Target, antitoxin HicB: MSTYTVTVTREADAWLAQCDQEPTAHTWAPTLVALRHAIIDAIILAADLPDDAVVDMRLTAGDDLGDDVVRAIELGNRRADLHAAQVALREDTLASVRDLLDAGYSVRDVAGAVGLSPGRVTQIA

Starting minibinder, the first template: MSSDKEIMKAAVKLAKEGYTPENMKKFFDELEKIVKKYGLTEFAEKMLLFQLSIARKEGEISEEEYEEYVKKIKKLQ

Predicted starting complex, target first:
Amino acid sequence: MSTYTVTVTREADAWLAQCDQEPTAHTWAPTLVALRHAIIDAIILAADLPDDAVVDMRLTAGDDLGDDVVRAIELGNRRADLHAAQVALREDTLASVRDLLDAGYSVRDVAGAVGLSPGRVTQIA
Amino acid sequence: MSSDKEIMKAAVKLAKEGYTPENMKKFFDELEKIVKKYGLTEFAEKMLLFQLSIARKEGEISEEEYEEYVKKIKKLQ
């Protein structure tokens, strides 16, 4: 779940954004790629974050966007969620392998439990 | 860009502190300094117009104040 959600709307030739959690973070851009960069800058300023903060945000479709754009935004959010889950699973796997080995389970038993090769389990140790 | 980000920083500060006449004066004074030195980009102009439209929609400034402030921004061109 992202810390910040950003409502996106369209007006004429502009994409408009406002952050739901920090409503003073609002901006526009001619493209959605540029909008992502601009709204991150606005959030950093509004939330008093360090200039180099990694901002965890997702776009949400506002009213009056075309269905194709709404679906694309939702697809992008699903892709981001899958990536975050993959990272978390990798971290959990490393921790589990190390904990089981420390508890005295064999390399082959650990490998079988987490679904890795014995060689990979040995590399993690 | 540094000038666009300086303007964004001033705009965010205004929104956080509120749209009182004193704060609007401070904001325009700072904006004029930045614009005199670096100019006013299309990005920054549209960002400020959007901010004012939100402030009007949310009742933080009147329609008359909105029109006055929009004119001031457009004069900076």
């Amino acid at each position: 779940m992202s810390t910040y959600t950003v409502t996106v709307t369209r007006e004429a030739d502009a994409w408009l954004a406002q952050c739901d959690q920090e409503p003073t973070a609002h901006t526009w851009a001619p493209t959605l790629v540029a909008l992502r960069h601009a709204i991150i800058d606005a959030i950093i300023l509004a939330a008093d974050l360090p200039d180099d903060a990694v901002v965890d945000m997702r776009l949400t479709a506002g009213d009056d966007l075309g269905d194709d754009v709404v679906r694309a935004i939702e697809l992008g959010n699903r892709r981001a969620d899958l990536h975050a889950a993959q990272v978390a699973l990798r971290e959990d796997t490393l921790a589990s392998v190390r904990d089981l080995l420390d508890a005295g389970y064999s390399v082959r038993d650990v490998a079988g439990a987490v679904g890795l090769s014995p060689g990979r389990v040995t590399q993690i140790a | 860009m540094s000038s666009d980000k300086e303007i964004m920083k001033a705009a965010v500060k205004l929104a956080k502190e509120g749209y009182t006449p004193e704060n609007m004066k401070k904001f325009f004074d700072e904006l004029e300094k930045i614009v005199k030195k670096y100019g006013l980009t299309e990005f920054a102009e549209k960002m400020l117009l959007f901010q004012l439209s939100i402030a009007r929609k949310e009742g933080e400034i009147s329609e008359e104040e909105y029109e006055e402030y929009v004119k001031k921004i457009k004069k900076l061109q």

All structures and binding effects described here are predicted by computation, and none is measured.

## Variant 1

What is the verdict on changing the binder's Lys16 to Arg?

Prediction: Highly detrimental. In binder helix 1, Lys16 touches target Thr24, hydrogen-bonds to the backbone of target Ala46 and forms a salt bridge with target Asp48. Arginine keeps the charge but yields no reliable complex, so positive charge alone seems insufficient.

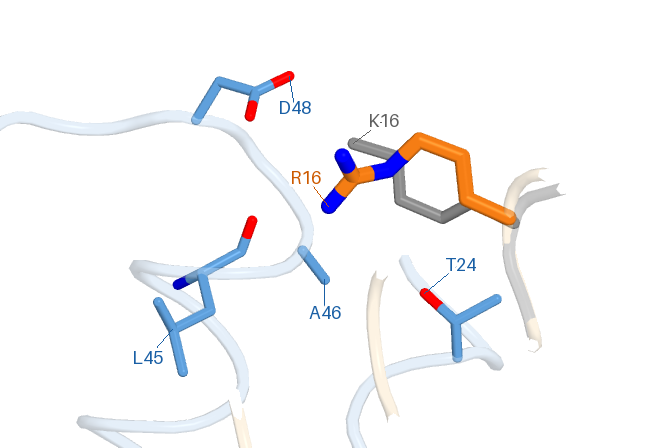
Lys16 to Arg, overlaid on the template's pose, with the old side chain gray, the new one orange, and target Thr24, Leu45, Ala46 and Asp48 blue. Each close-up shows one of several predicted models, with close polar atoms joined by dashes; the text follows the consensus of the predictions, so the two can differ.

## Variant 2

Would Lys16 to Leu compromise the binder's hold?

Prediction: Yes, probably severely. No dependable binding arrangement emerges. Leucine offers hydrocarbon without the amino group, and alongside the arginine result this suggests a need for lysine's slender chain and compact charged tip.

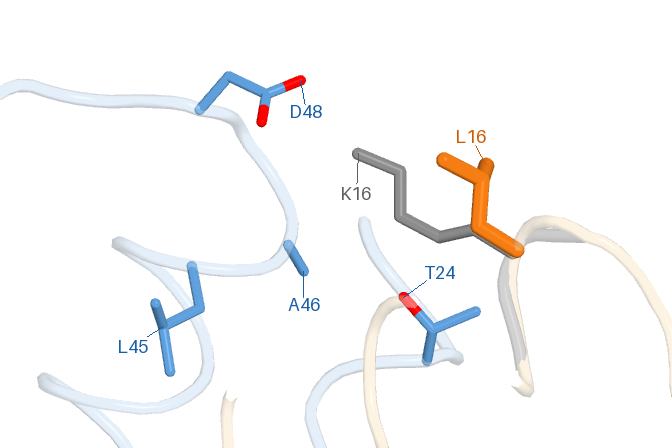
Lys16 to Leu, overlaid on the template's pose near target Thr24, Ala46 and Asp48.

## Variant 3

Weaker or stronger: the binder with Glu58 to His?

Prediction: Much weaker. Glu58, in binder helix 3, only grazes target Gln18, yet with histidine the binder's placement becomes uncertain. So faint a contact does not explain the loss.

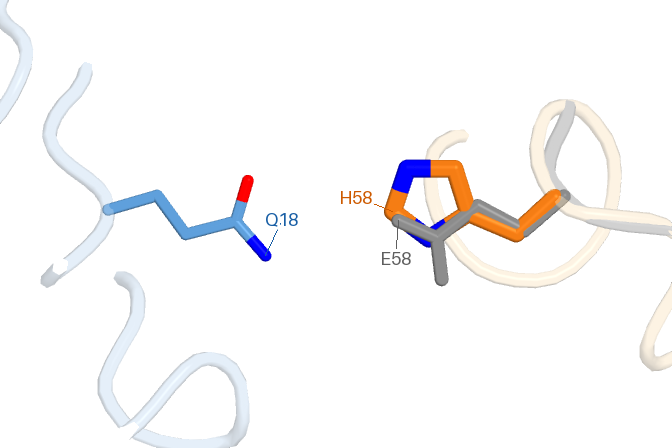
Glu58 to His, overlaid on the template's pose near target Gln18.

## Variant 4

Would the Phe50 to Met variant bind more weakly than the template, or more strongly?

Prediction: Far more weakly. From binder helix 3, Phe50 lies against the target's strand residues Leu16, His26 and Thr27. Methionine gives no convincing complex, perhaps because a flexible chain cannot replace a broad, flat ring.

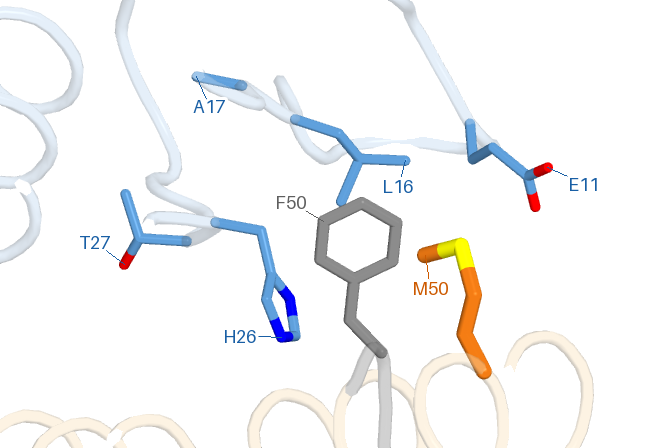
Phe50 to Met, beside target Leu16, His26 and Thr27.

## Variant 5

What is the verdict on Phe50 to Ile?

Prediction: Highly detrimental. Isoleucine is hydrophobic but shorter and branched, and the binder cannot be placed reliably. Greasiness alone appears inadequate for covering these target strands.

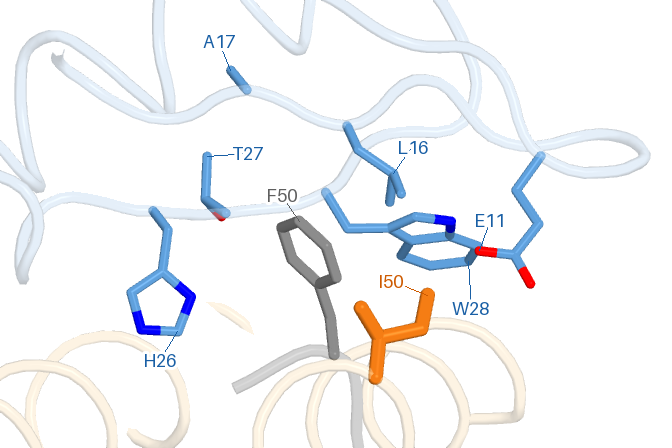
Phe50 to Ile, beside target Leu16, His26, Thr27 and Trp28.

## Variant 6

Would Lys46 to Phe loosen the binder's grip?

Prediction: Yes, probably greatly. Lys46, in binder helix 3, rests on target Trp28, while phenylalanine leaves the binding mode unresolved. An indole ring can favor both lysine's methylenes and its positive charge, a pairing phenylalanine may not reproduce.

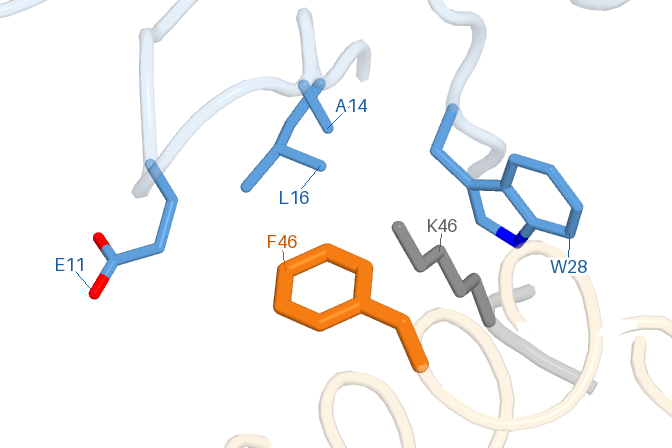
Lys46 to Phe, near target Ala14, Leu16 and Trp28.

## Variant 7

Weaker or stronger: the binder with Met8 to Gln?

Prediction: Much weaker. Met8, in binder helix 1, nestles against Asp41, Ala42 and Leu45 on a target helix. Glutamine is similar in length but gives no trustworthy complex, plausibly because burying its polar amide is costly.

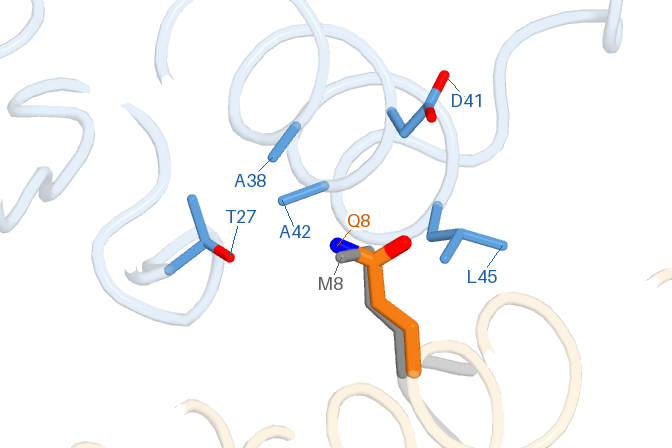
Met8 to Gln, beside target Asp41, Ala42 and Leu45.

## Variant 8

Would the Val12 to Ile variant bind more weakly than the template, or more strongly?

Prediction: More strongly, most likely. Val12, in binder helix 1, touches target Leu45 and Ala46. Isoleucine keeps both and also reaches target Thr24 and Ala42, so its extra carbon probably fills spare room. Elsewhere, binder Lys5 gains packing against target Asp41, while binder Lys16 loses its salt bridge to target Asp48, which therefore seems dispensable. This variant becomes the template.

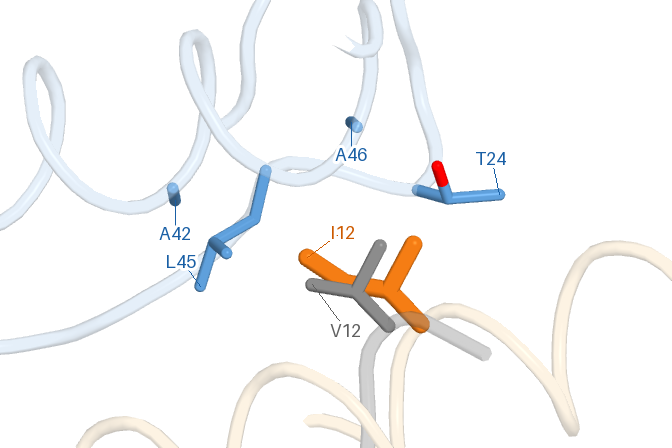
Val12 to Ile, among target Thr24, Ala42, Leu45 and Ala46.

## Variant 9

What is the verdict on Glu42 to Tyr?

Prediction: Neutral. Glu42, in binder helix 3, merely brushes target Trp28. Tyrosine settles against that ring, but binder Phe43 loses contact with target Ala38, possibly offsetting the gain. The template keeps Glu42.

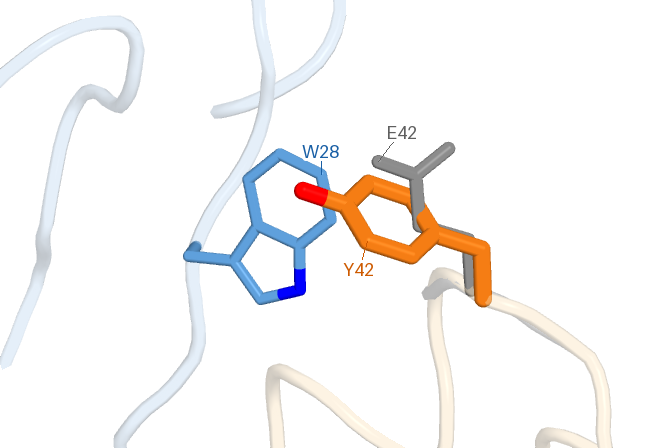
Glu42 to Tyr, beside target Trp28.

## Variant 10

Would Phe50 to Trp compromise the binder's hold?

Prediction: Unlikely; the hold probably stays about the same. Tryptophan retains contact with target Leu16 but gives up His26 and Thr27. Compared with methionine and isoleucine, this suggests that an aromatic ring is what matters. The template keeps Phe50.

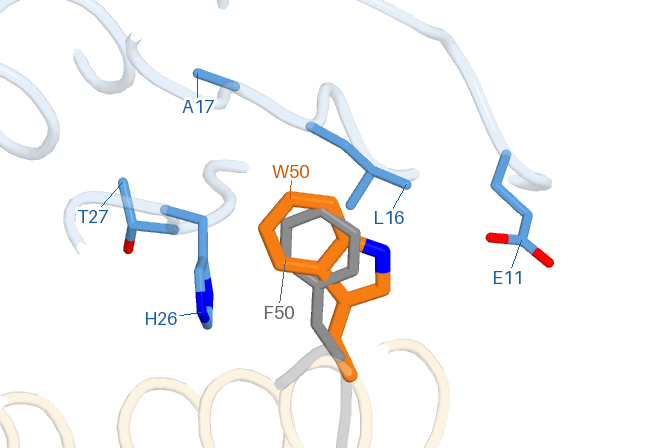
Phe50 to Trp, near target Leu16, His26 and Thr27.

## Variant 11

Weaker or stronger: the binder with Phe43 to Leu?

Prediction: Much weaker. Phe43, in binder helix 3, presses against target Trp28 and Ala38 and makes a backbone hydrogen bond to that tryptophan. Leucine has the same backbone yet gives no reliable complex, implying that the ring helps seat this region.

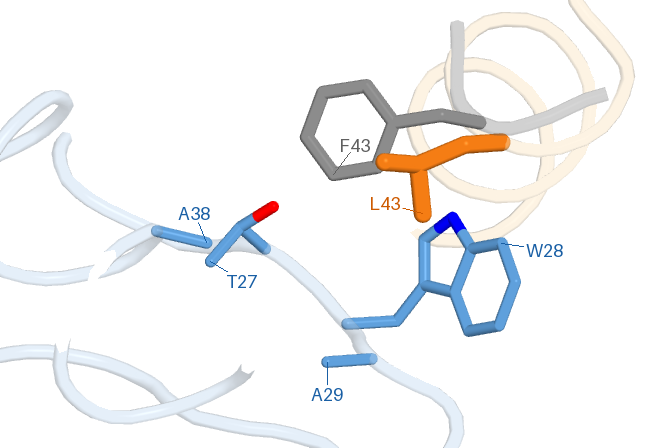
Phe43 to Leu, overlaid on the template's pose near target Trp28 and Ala38.

## Variant 12

Would the Ala15 to Thr variant bind more weakly than the template, or more strongly?

Prediction: More weakly, most likely. Either residue touches target Thr24 from binder helix 1, so the contacts do not explain the decline. A larger, branched side chain may fit less comfortably.

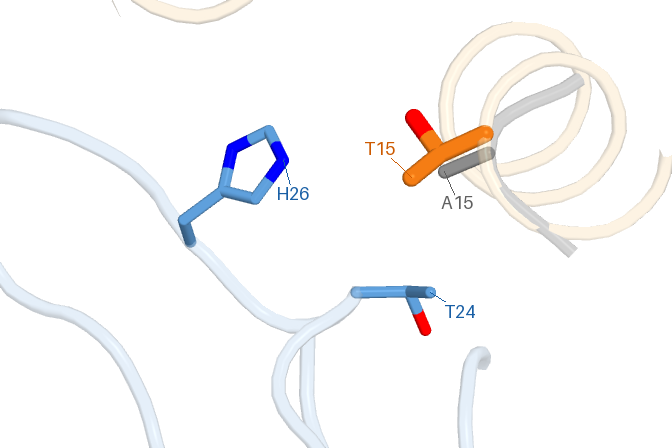
Ala15 to Thr, near target Thr24 and His26.

## Variant 13

What is the verdict on Lys5 to Val?

Prediction: Highly detrimental. Lys5, in binder helix 1, lies along target Asp41 and forms a salt bridge with it. Valine leaves the binder's position in doubt, presumably because it has neither the reach nor the charge.

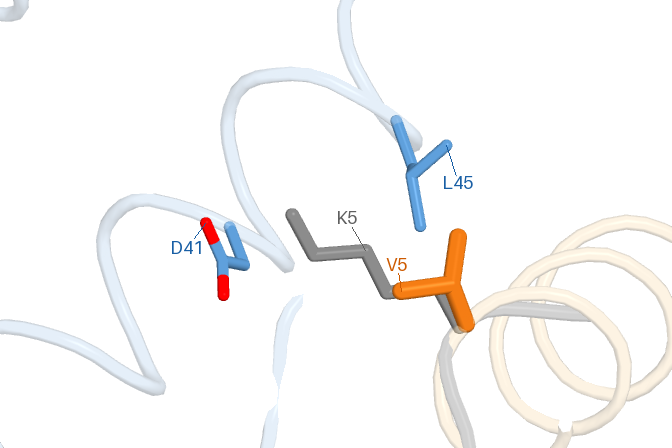
Lys5 to Val, overlaid on the template's pose near target Asp41 and Leu45.

## Variant 14

Would Lys46 to Val loosen the binder's grip?

Prediction: Yes, probably. Valine still touches target Trp28, and binder Lys16 gains a salt bridge with target Glu22, but these do not compensate. As with phenylalanine, a hydrophobic replacement seems to lack something that lysine's length or charge supplies.

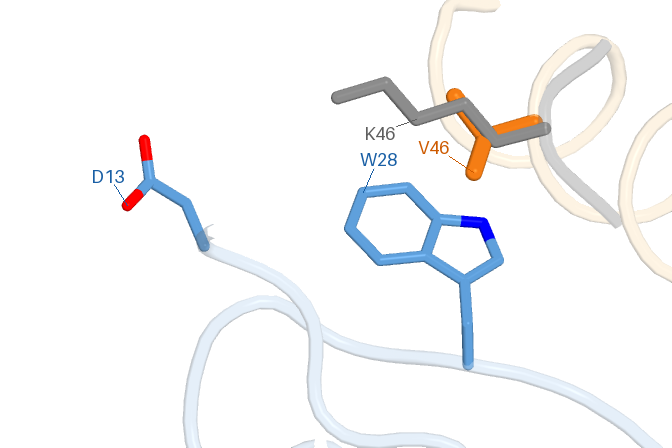
Lys46 to Val, near target Asp13 and Trp28.

## Variant 15

Weaker or stronger: the binder with Met8 to Trp?

Prediction: Much weaker. No credible bound arrangement appears. The rigid indole is probably too bulky for methionine's place against target Asp41, Ala42 and Leu45. Together with glutamine, it suggests that both shape and nonpolar character matter.

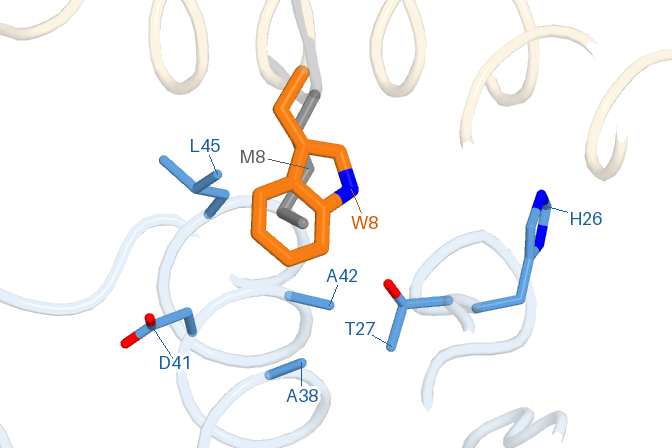
Met8 to Trp, among target Ala38, Asp41, Ala42 and Leu45.

## Variant 16

Would the Phe50 to Lys variant bind more weakly than the template, or more strongly?

Prediction: Far more weakly. The complex is no longer well defined. Lysine puts a flexible, charged chain where a ring covers target Leu16, and the loss fits the apparent aromatic preference here.

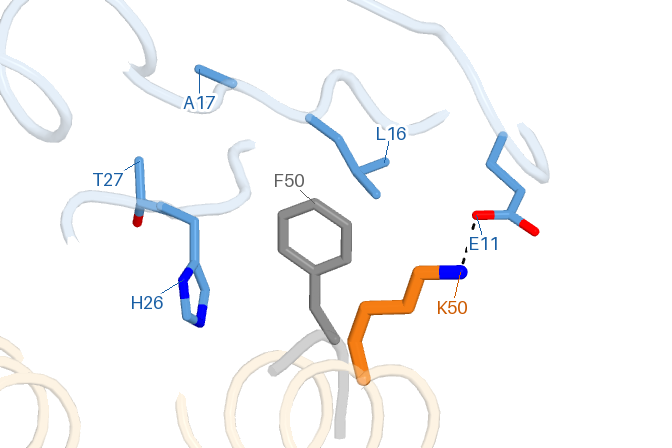
Phe50 to Lys, near target Glu11, Leu16, His26 and Thr27.

## Variant 17

What is the verdict on Ile54 to Arg?

Prediction: Beneficial. Ile54, in binder helix 3, leans on target His26. Arginine preserves that contact and adds a hydrogen bond to the same residue, which isoleucine's side chain cannot make. Binder Phe50 also gains target Glu11, Ala14 and Trp28 while losing Thr27. Both the new bond and the broader packing may contribute. This variant becomes the template.

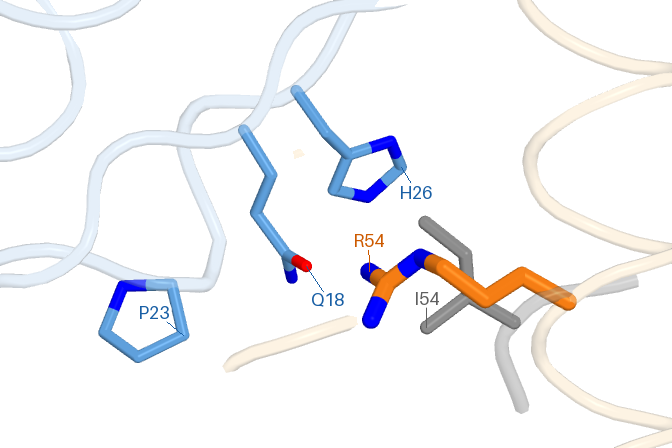
Ile54 to Arg, near target Gln18, Pro23 and His26.

## Variant 18

Would Lys9 to Tyr compromise the binder's hold?

Prediction: Yes, probably severely. Lys9, in binder helix 1, rests against target Leu45, and tyrosine produces no dependable complex. The ring may fit poorly where a flexible chain lies, though this contact hardly explains so large a loss.

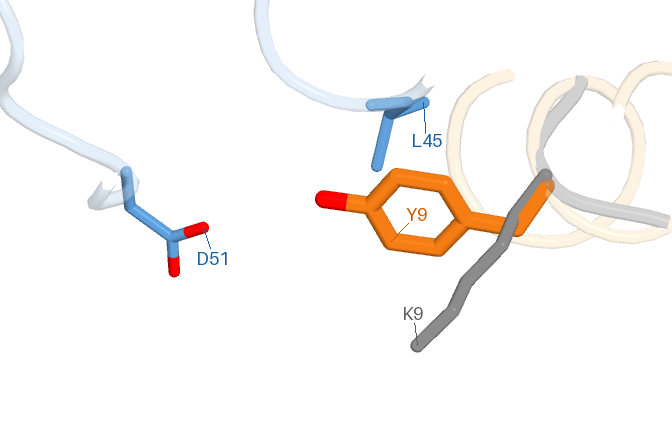
Lys9 to Tyr, overlaid on the template's pose near target Leu45 and Asp51.

## The resulting design

The best design carries Val12 to Ile and Ile54 to Arg, and is predicted to bind far better than the starting minibinder.

Final sequence: MSSDKEIMKAAIKLAKEGYTPENMKKFFDELEKIVKKYGLTEFAEKMLLFQLSRARKEGEISEEEYEEYVKKIKKLQ

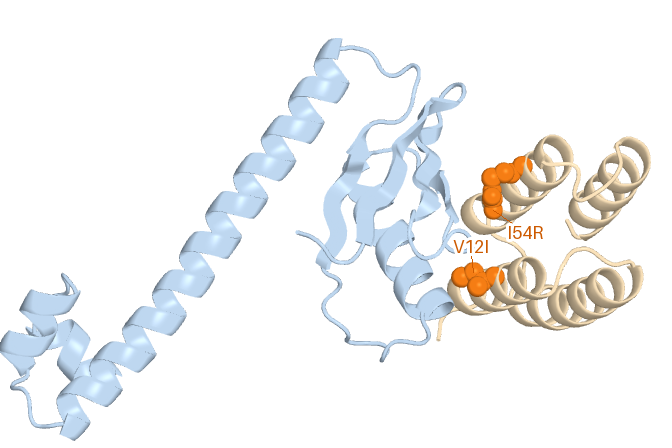
The whole final complex, with the target pale blue, the binder pale orange, and the binder's Ile12 and Arg54 side chains as orange spheres.

## What this target wants

Along binder helix 1, the predictions favor closely fitted nonpolar side chains flanked by lysines. Met8 and Ile12 cover the target helix around Ala42 and Leu45, and small Ala15 sits against target Thr24. Lys5 pairs with target Asp41, Lys9 lies on target Leu45, and Lys16 hydrogen-bonds to the backbone of target Ala46.

Along binder helix 3, they favor Phe43 and Lys46 against target Trp28, an aromatic ring at position 50 over target Leu16, and a long hydrogen-bonding side chain, Arg54, at target His26. In the final model, binder Gln51 also touches that histidine and binder Lys57 pairs with target Glu11, though neither is tested by an edit.

The predictions argue against replacing binder lysines 5, 9, 16 or 46, removing the rings at 43 or 50, making position 8 polar or bulky, and introducing threonine at 15 or histidine at 58. Even a conservative swap such as Lys16 to Arg is expected to cost much of the binding.